# Designing a nanobody against a Ruminococcus DUF3006 family protein

The target is a DUF3006 family protein from Ruminococcus: MIIIDRFEGSLAVLETDDGMINVERSLLPENAAEGDVLVYDGSWTVDTTATEQRRERTRKRLKRLLNKTDKRGKND

The starting nanobody, numbered sequentially along its chain: EVQLVESGGGLVQPGGSLRLSCAASGFTGLFPGMAWYRQAPGKGRELVAGIVLFAGTNYADSVKGRFTISRDNAKNTLYLQMNSLRPEDTAVYYCAASSFYTTGREVIYDYWGQGTLVTVSS

All structures and binding changes here are predicted by a computational model rather than measured.

## The binder's loops and target residues 20 to 24

Binder Ala55 grazes target Tyr40, binder Ser99 grazes target Asn22, and binder Thr102 hydrogen-bonds to target Glu24. What do p.Ala55Gly, p.Ser99Thr and p.Thr102Leu do together?

Result: The candidate ranks worse, with no reliable placement on the target. Leucine lacks threonine's hydroxyl, which may cost the hydrogen bond.

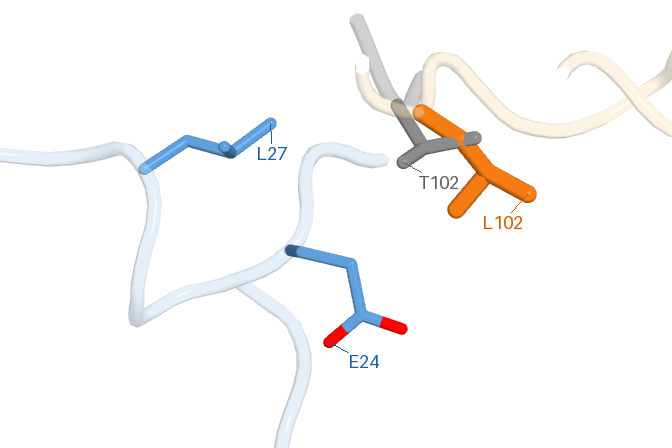
The p.Thr102Leu swap near target Glu24 and Leu27, with the old side chain gray, the new one orange and target residues blue. These views use one predicted model apiece and draw its polar contacts as dashes; some don't hold up in repeat predictions, and the text doesn't count them.

Binder Gly29, in CDR1, only brushes target Met20. How does p.Gly29Phe fare?

Result: Predicted binding is stronger, and this candidate becomes the parent sequence. The ring lies against target Val13, Met20, Ile21 and Asn22, probably burying a largely nonpolar patch that glycine leaves open.

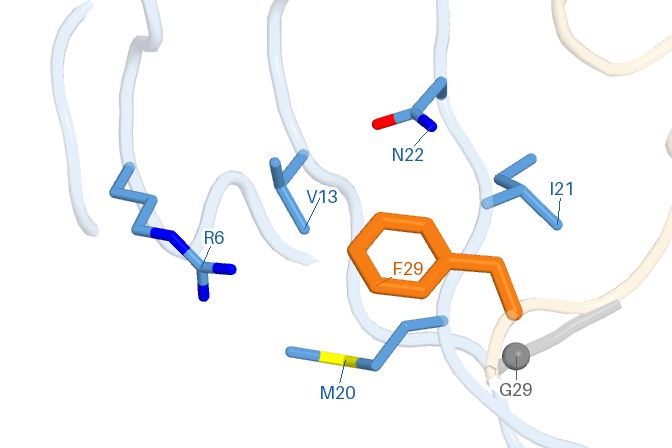
The p.Gly29Phe swap among target Val13, Met20, Ile21 and Asn22.

In CDR3, binder Tyr101 contacts target Ile21, Val23 and Trp44 and forms backbone hydrogen bonds with target Asn22 and Glu24. What if p.Tyr101Pro accompanies p.Ser99Arg, beside target Asn22?

Result: The calculation strongly disfavors the pair and finds no dependable complex. Proline has no backbone NH to donate, so it plausibly disrupts the pairing with the target strand.

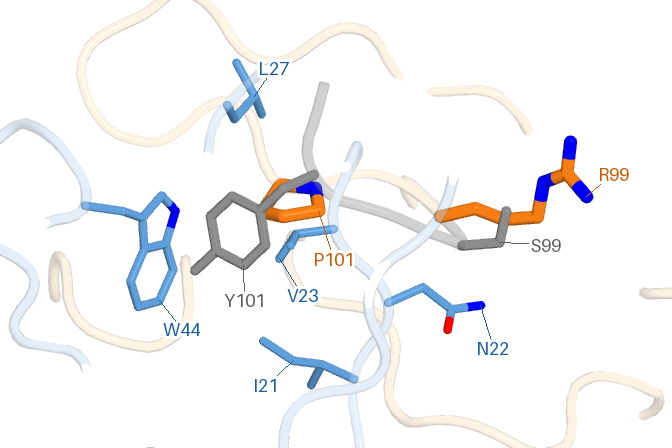
Swaps p.Tyr101Pro and p.Ser99Arg near target Asn22, Val23 and Trp44.

Binder Phe100 rests against target Leu11, Asn22 and Glu24. What follows from p.Phe100Ile, with p.Phe29Gly at the target's Met20 patch and p.Ala55Gly by its Tyr40?

Result: This candidate is less likely to bind, by the model, and its position is uncertain. All three side chains shrink, so lost packing is a possible cause.

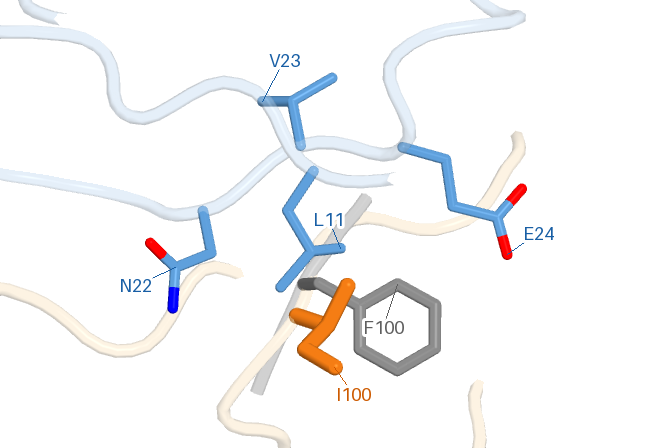
The p.Phe100Ile swap beside target Leu11, Asn22, Val23 and Glu24.

## The target's Tyr40 and Trp44 patch and the neighboring strand

Binder Phe54, in CDR2, nestles against target Ile2, Thr16, Tyr40 and Trp44, while binder Pro32 skims target Ile21 and Asn22. How do p.Pro32Tyr and p.Phe54Trp rank?

Result: They rank far worse, without a trustworthy bound structure. Both add bulk, perhaps more than these sites can hold.

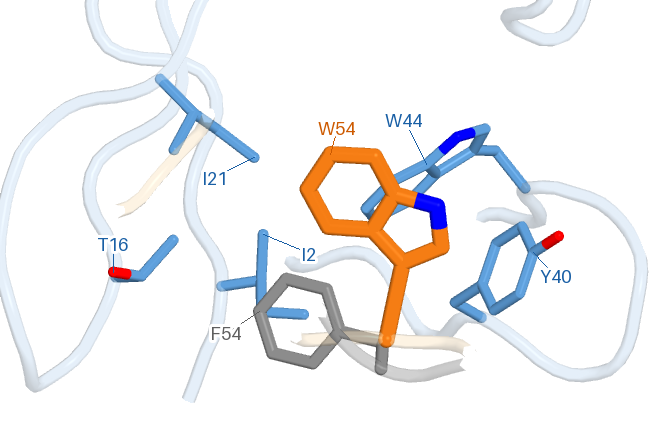
The p.Phe54Trp swap, overlaid on the parent's pose, near target Ile2, Thr16, Tyr40 and Trp44.

Binder Phe27 just reaches target Asn22, which binder Phe100 contacts along with target Leu11 and Glu24. What comes of p.Phe27Met and p.Phe100Trp?

Result: Predicted binding is weaker. Binder Met27 makes no lasting contact, and binder Trp100 meets the same residues as phenylalanine. The contacts do not clearly explain the drop.

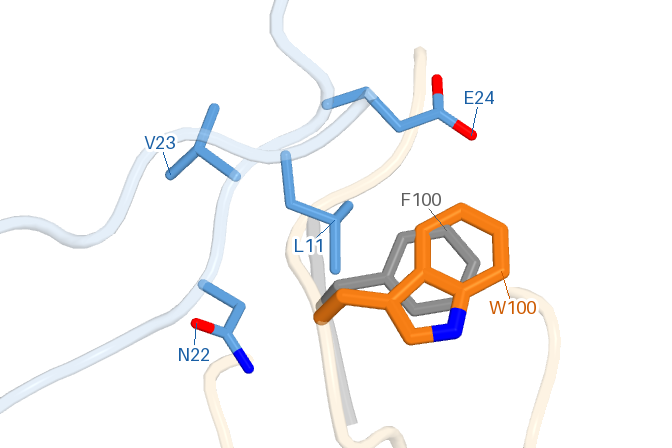
The p.Phe100Trp swap beside target Leu11, Asn22 and Glu24.

Binder Leu30 lies against target Asp18, Gly19 and Ile21, its backbone hydrogen-bonded to target Met20. What happens when p.Leu30Trp joins p.Tyr101Leu and p.Thr102His, both at positions bonded to target Glu24?

Result: The candidate is heavily disfavored, and the model cannot place it reliably. Crowding at binder position 30, a missing ring at 101 or a missing hydroxyl at 102 could each contribute.

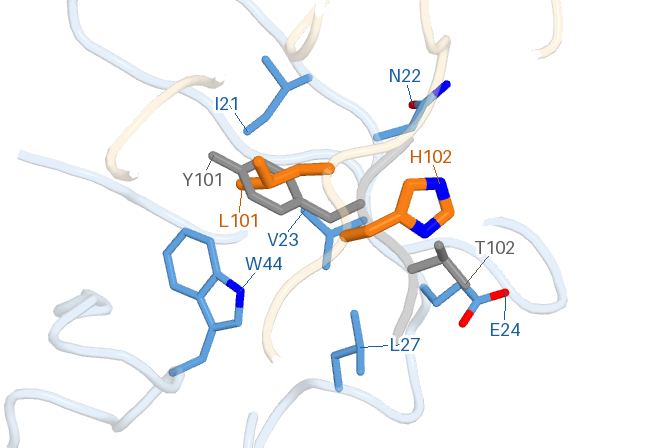
Swaps p.Tyr101Leu and p.Thr102His near target Val23, Glu24 and Trp44.

Binder Phe54 and Tyr101 both lean on target Trp44. What is the effect of p.Phe54Asp and p.Tyr101Asn?

Result: Computed binding is much weaker, with no settled arrangement. Small polar side chains probably cover this hydrophobic surface poorly, and burying aspartate's charge is costly.

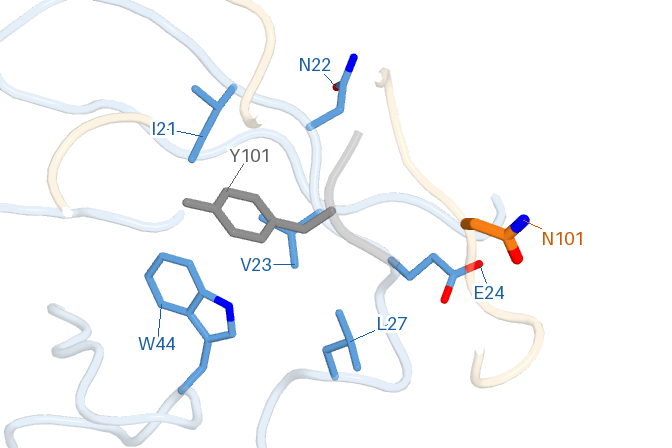
The p.Tyr101Asn swap, overlaid on the parent's pose, near target Ile21, Val23 and Trp44.

## Around the target's Met20 and Asn22

Binder Phe29 covers the target's Met20 patch, while binder Ala55 and Thr102 meet target Tyr40 and Glu24, respectively. How do p.Phe29Thr, p.Ala55Met and p.Thr102Asn compare?

Result: The trio ranks worse, and its contacts cannot be assigned. Losing the ring at binder position 29 may matter, but no swap is isolated.

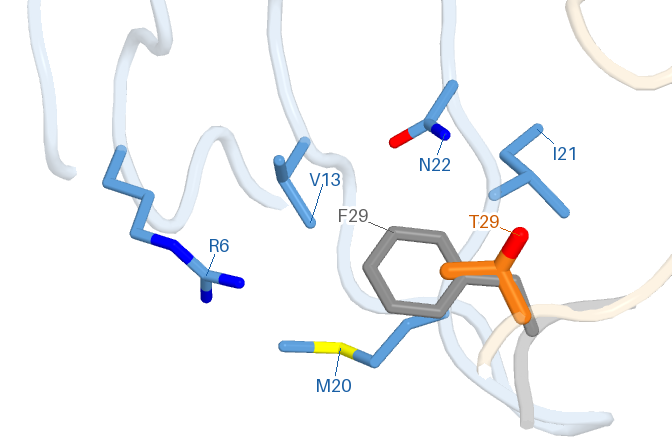
The p.Phe29Thr swap among target Val13, Met20, Ile21 and Asn22.

Binder Gly104 has no consistent target contact. What if p.Gly104Pro is combined with p.Phe29Gly and p.Phe100Ile, which replace the two rings against target Asn22?

Result: Predicted binding is about unchanged, and the parent sequence stays. Binder Gly29 only brushes target Met20, binder Ile100 trades target Glu24 for Val23, and binder Pro104 grazes target Tyr40. Binder Tyr101 gains target Leu27, while binder Leu30 loses target Gly19.

The earlier candidate with these same swaps at 29 and 100 carries p.Ala55Gly instead and ranks worse. That suggests that binder Pro104 helps, Gly55 hurts, or both.

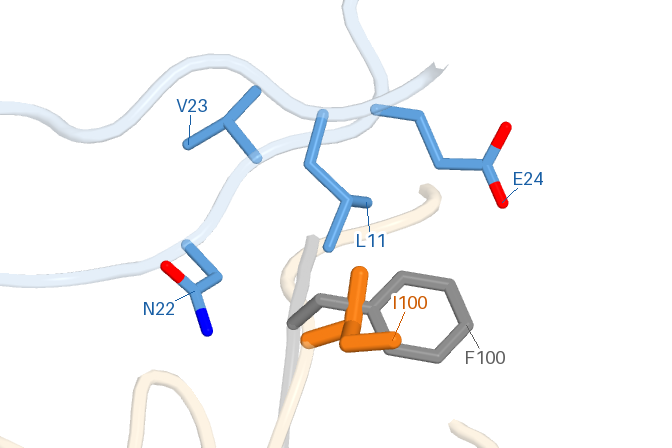
The p.Phe100Ile swap near target Leu11, Asn22, Val23 and Glu24.

Binder Leu30 and Pro32 sit by target Ile21, and binder Phe54 by target Tyr40 and Trp44. Where do p.Leu30Asp, p.Pro32Thr and p.Phe54Leu lead?

Result: By the model, binding is far less likely, and no clear complex emerges. One possible cause is repulsion between binder Asp30 and target Asp18.

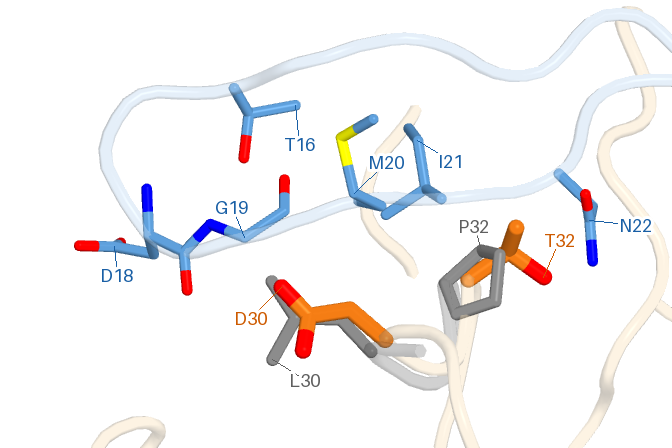
Swaps p.Leu30Asp and p.Pro32Thr, overlaid on the parent's pose, near target Asp18, Ile21 and Asn22.

Target Asn22 has a light contact with binder Phe27 and a backbone bond with binder Tyr101. What about p.Phe27Tyr with p.Tyr101Pro?

Result: The pair ranks far worse and cannot be positioned with confidence. Both candidates with binder Pro101 fall steeply, consistent with a need for backbone pairing there.

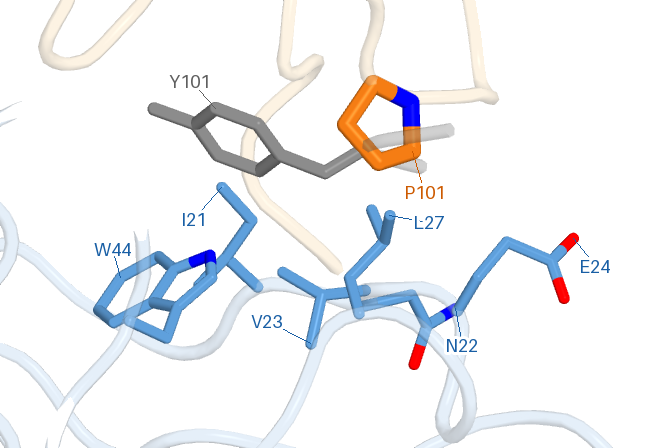
The p.Tyr101Pro swap beside target Asn22, Val23, Glu24 and Trp44.

## CDR2 and CDR3 around the target's Trp44

Binder Phe54 occupies the target's Trp44 patch, and binder Phe100 lies over target Leu11, Asn22 and Glu24. How does the model treat p.Phe54Ile and p.Phe100Ser?

Result: It strongly disfavors them and leaves the binding geometry unresolved. The likely cost is lost nonpolar surface at two sites at once.

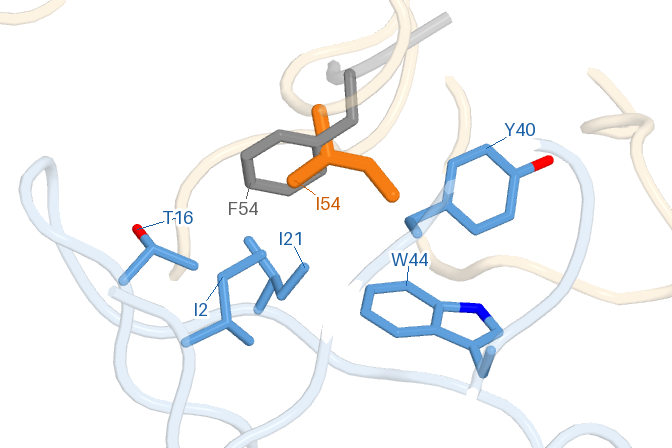
The p.Phe54Ile swap among target Ile2, Thr16, Tyr40 and Trp44.

Binder Phe54 and Tyr101 share target Trp44, while binder Gly104 has no regular partner. What do p.Phe54Tyr, p.Tyr101Trp and p.Gly104Pro bring?

Result: The calculation favors this candidate, and all three swaps enter the parent sequence. Binder Tyr54 keeps phenylalanine's contacts. Binder Trp101 retains the backbone bonds and target Val23 and Trp44, giving up target Ile21 but reaching target Leu27 and Tyr40.

Target Tyr40 also meets binder Ala55 more fully and binder Pro104 lightly, while binder Leu30 loses target Gly19. The broader ring at 101 may fill the hydrophobic patch better, though the credit belongs to the set.

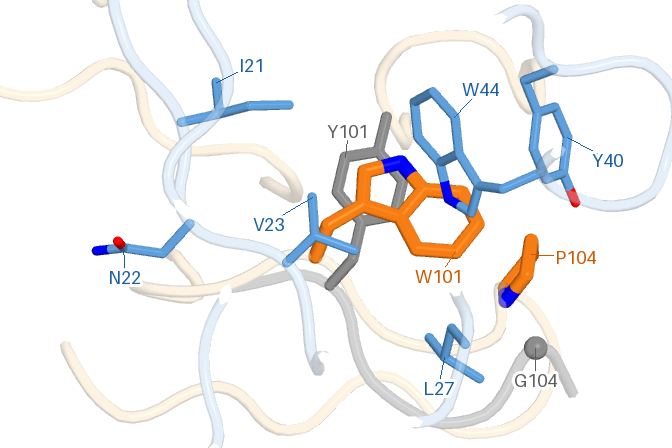
Swaps p.Tyr101Trp and p.Gly104Pro near target Val23, Leu27, Tyr40 and Trp44.

Binder Tyr54 and Trp101 now both contact target Tyr40 and Trp44, and binder Phe100 still contacts target Leu11, Asn22 and Glu24. How do p.Tyr54Ile, p.Phe100Gln and p.Trp101Val fare?

Result: Predicted binding is far weaker. Binder Ile54 keeps only target Tyr40 and Trp44, binder Gln100 only target Asn22, and binder Val101 only target Val23 and the backbone bonds. Target Ile21 loses binder Phe29 and Pro32. Although binder Pro104 gains a backbone hydrogen bond to target Tyr40, such bonds apparently cannot replace the side-chain packing.

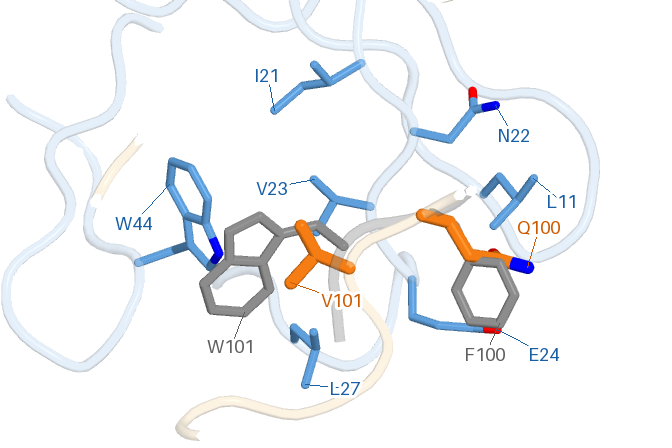
Swaps p.Trp101Val and p.Phe100Gln near target Leu11, Asn22, Val23 and Trp44.

## CDR1 and the target's Ile21

In the parent sequence, binder Pro32 sits against target Ile21. What does p.Pro32Trp do alone?

Result: The candidate ranks far worse, with no credible placement. Tryptophan may be too large here, or proline may be needed to shape the loop.

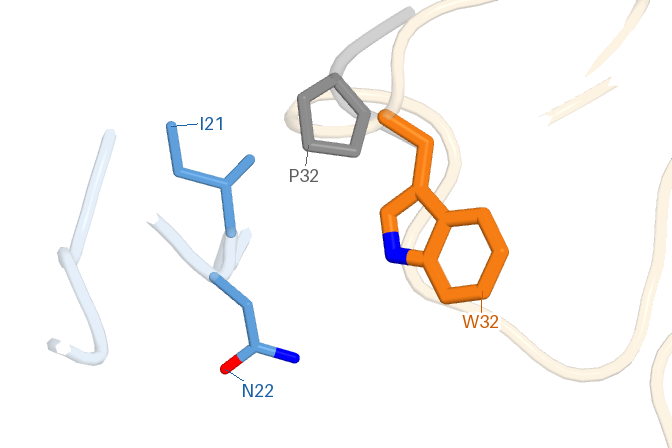
The p.Pro32Trp swap, overlaid on the parent's pose, beside target Ile21 and Asn22.

Binder Leu30 touches target Asp18 and Ile21, and binder Phe100 touches target Leu11, Asn22 and Glu24. What follows from p.Leu30Phe and p.Phe100Leu?

Result: The candidate is more likely to bind, by the model, and both swaps are kept. Binder Phe30 adds target Gly19 and holds the backbone bond to target Met20, while binder Leu100 trades target Leu11 for Val23. Binder Leu53 and Trp101 both gain target Ile21.

Target Glu24 loses its backbone bond with binder Trp101 and its packing with binder Thr102. Better burial around target Ile21 may outweigh those losses, but neither swap is tested alone.

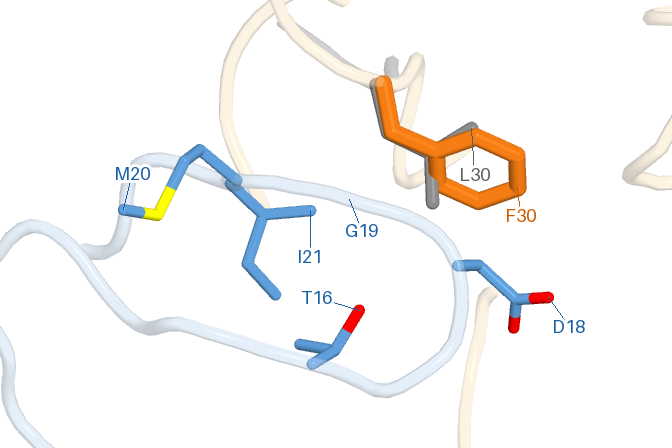
The p.Leu30Phe swap near target Asp18, Gly19, Met20 and Ile21.

## The whole interface

The best design carries p.Gly29Phe, p.Leu30Phe, p.Phe54Tyr, p.Phe100Leu, p.Tyr101Trp and p.Gly104Pro. It ranks far better than the start, and its interface is predicted with confidence.

Its sequence is: EVQLVESGGGLVQPGGSLRLSCAASGFTFFFPGMAWYRQAPGKGRELVAGIVLYAGTNYADSVKGRFTISRDNAKNTLYLQMNSLRPEDTAVYYCAASSLWTTPREVIYDYWGQGTLVTVSS

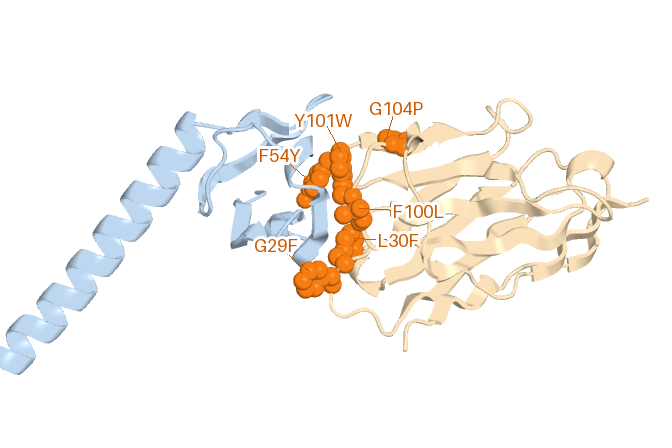
The final complex, with the target pale blue, the binder pale orange and side chains that differ from the start as orange spheres.

The predictions favor a binder that pairs its backbone with the target strand and surrounds that pairing with hydrophobic side chains. Binder positions 30 and 101 supply the backbone bonds, to target Met20 and Asn22, and the binder's framework Asn73 hydrogen-bonds to target Asp18.

In CDR1, the model favors phenylalanine at 29, the only gain from a single swap, along with phenylalanine at 30 and proline at 32, all against target Ile21. It favors tyrosine at binder position 54 and tryptophan at 101 against target Tyr40 and Trp44, with proline nearby at 104. A medium-sized nonpolar residue such as leucine suits binder position 100. Most of these preferences rest on combined swaps.

With the same caution, the predictions argue against proline or smaller side chains at binder position 101, polar residues at 100, aspartate or tryptophan at 30 or 54, aliphatic replacements at 54, and bulky rings at 32.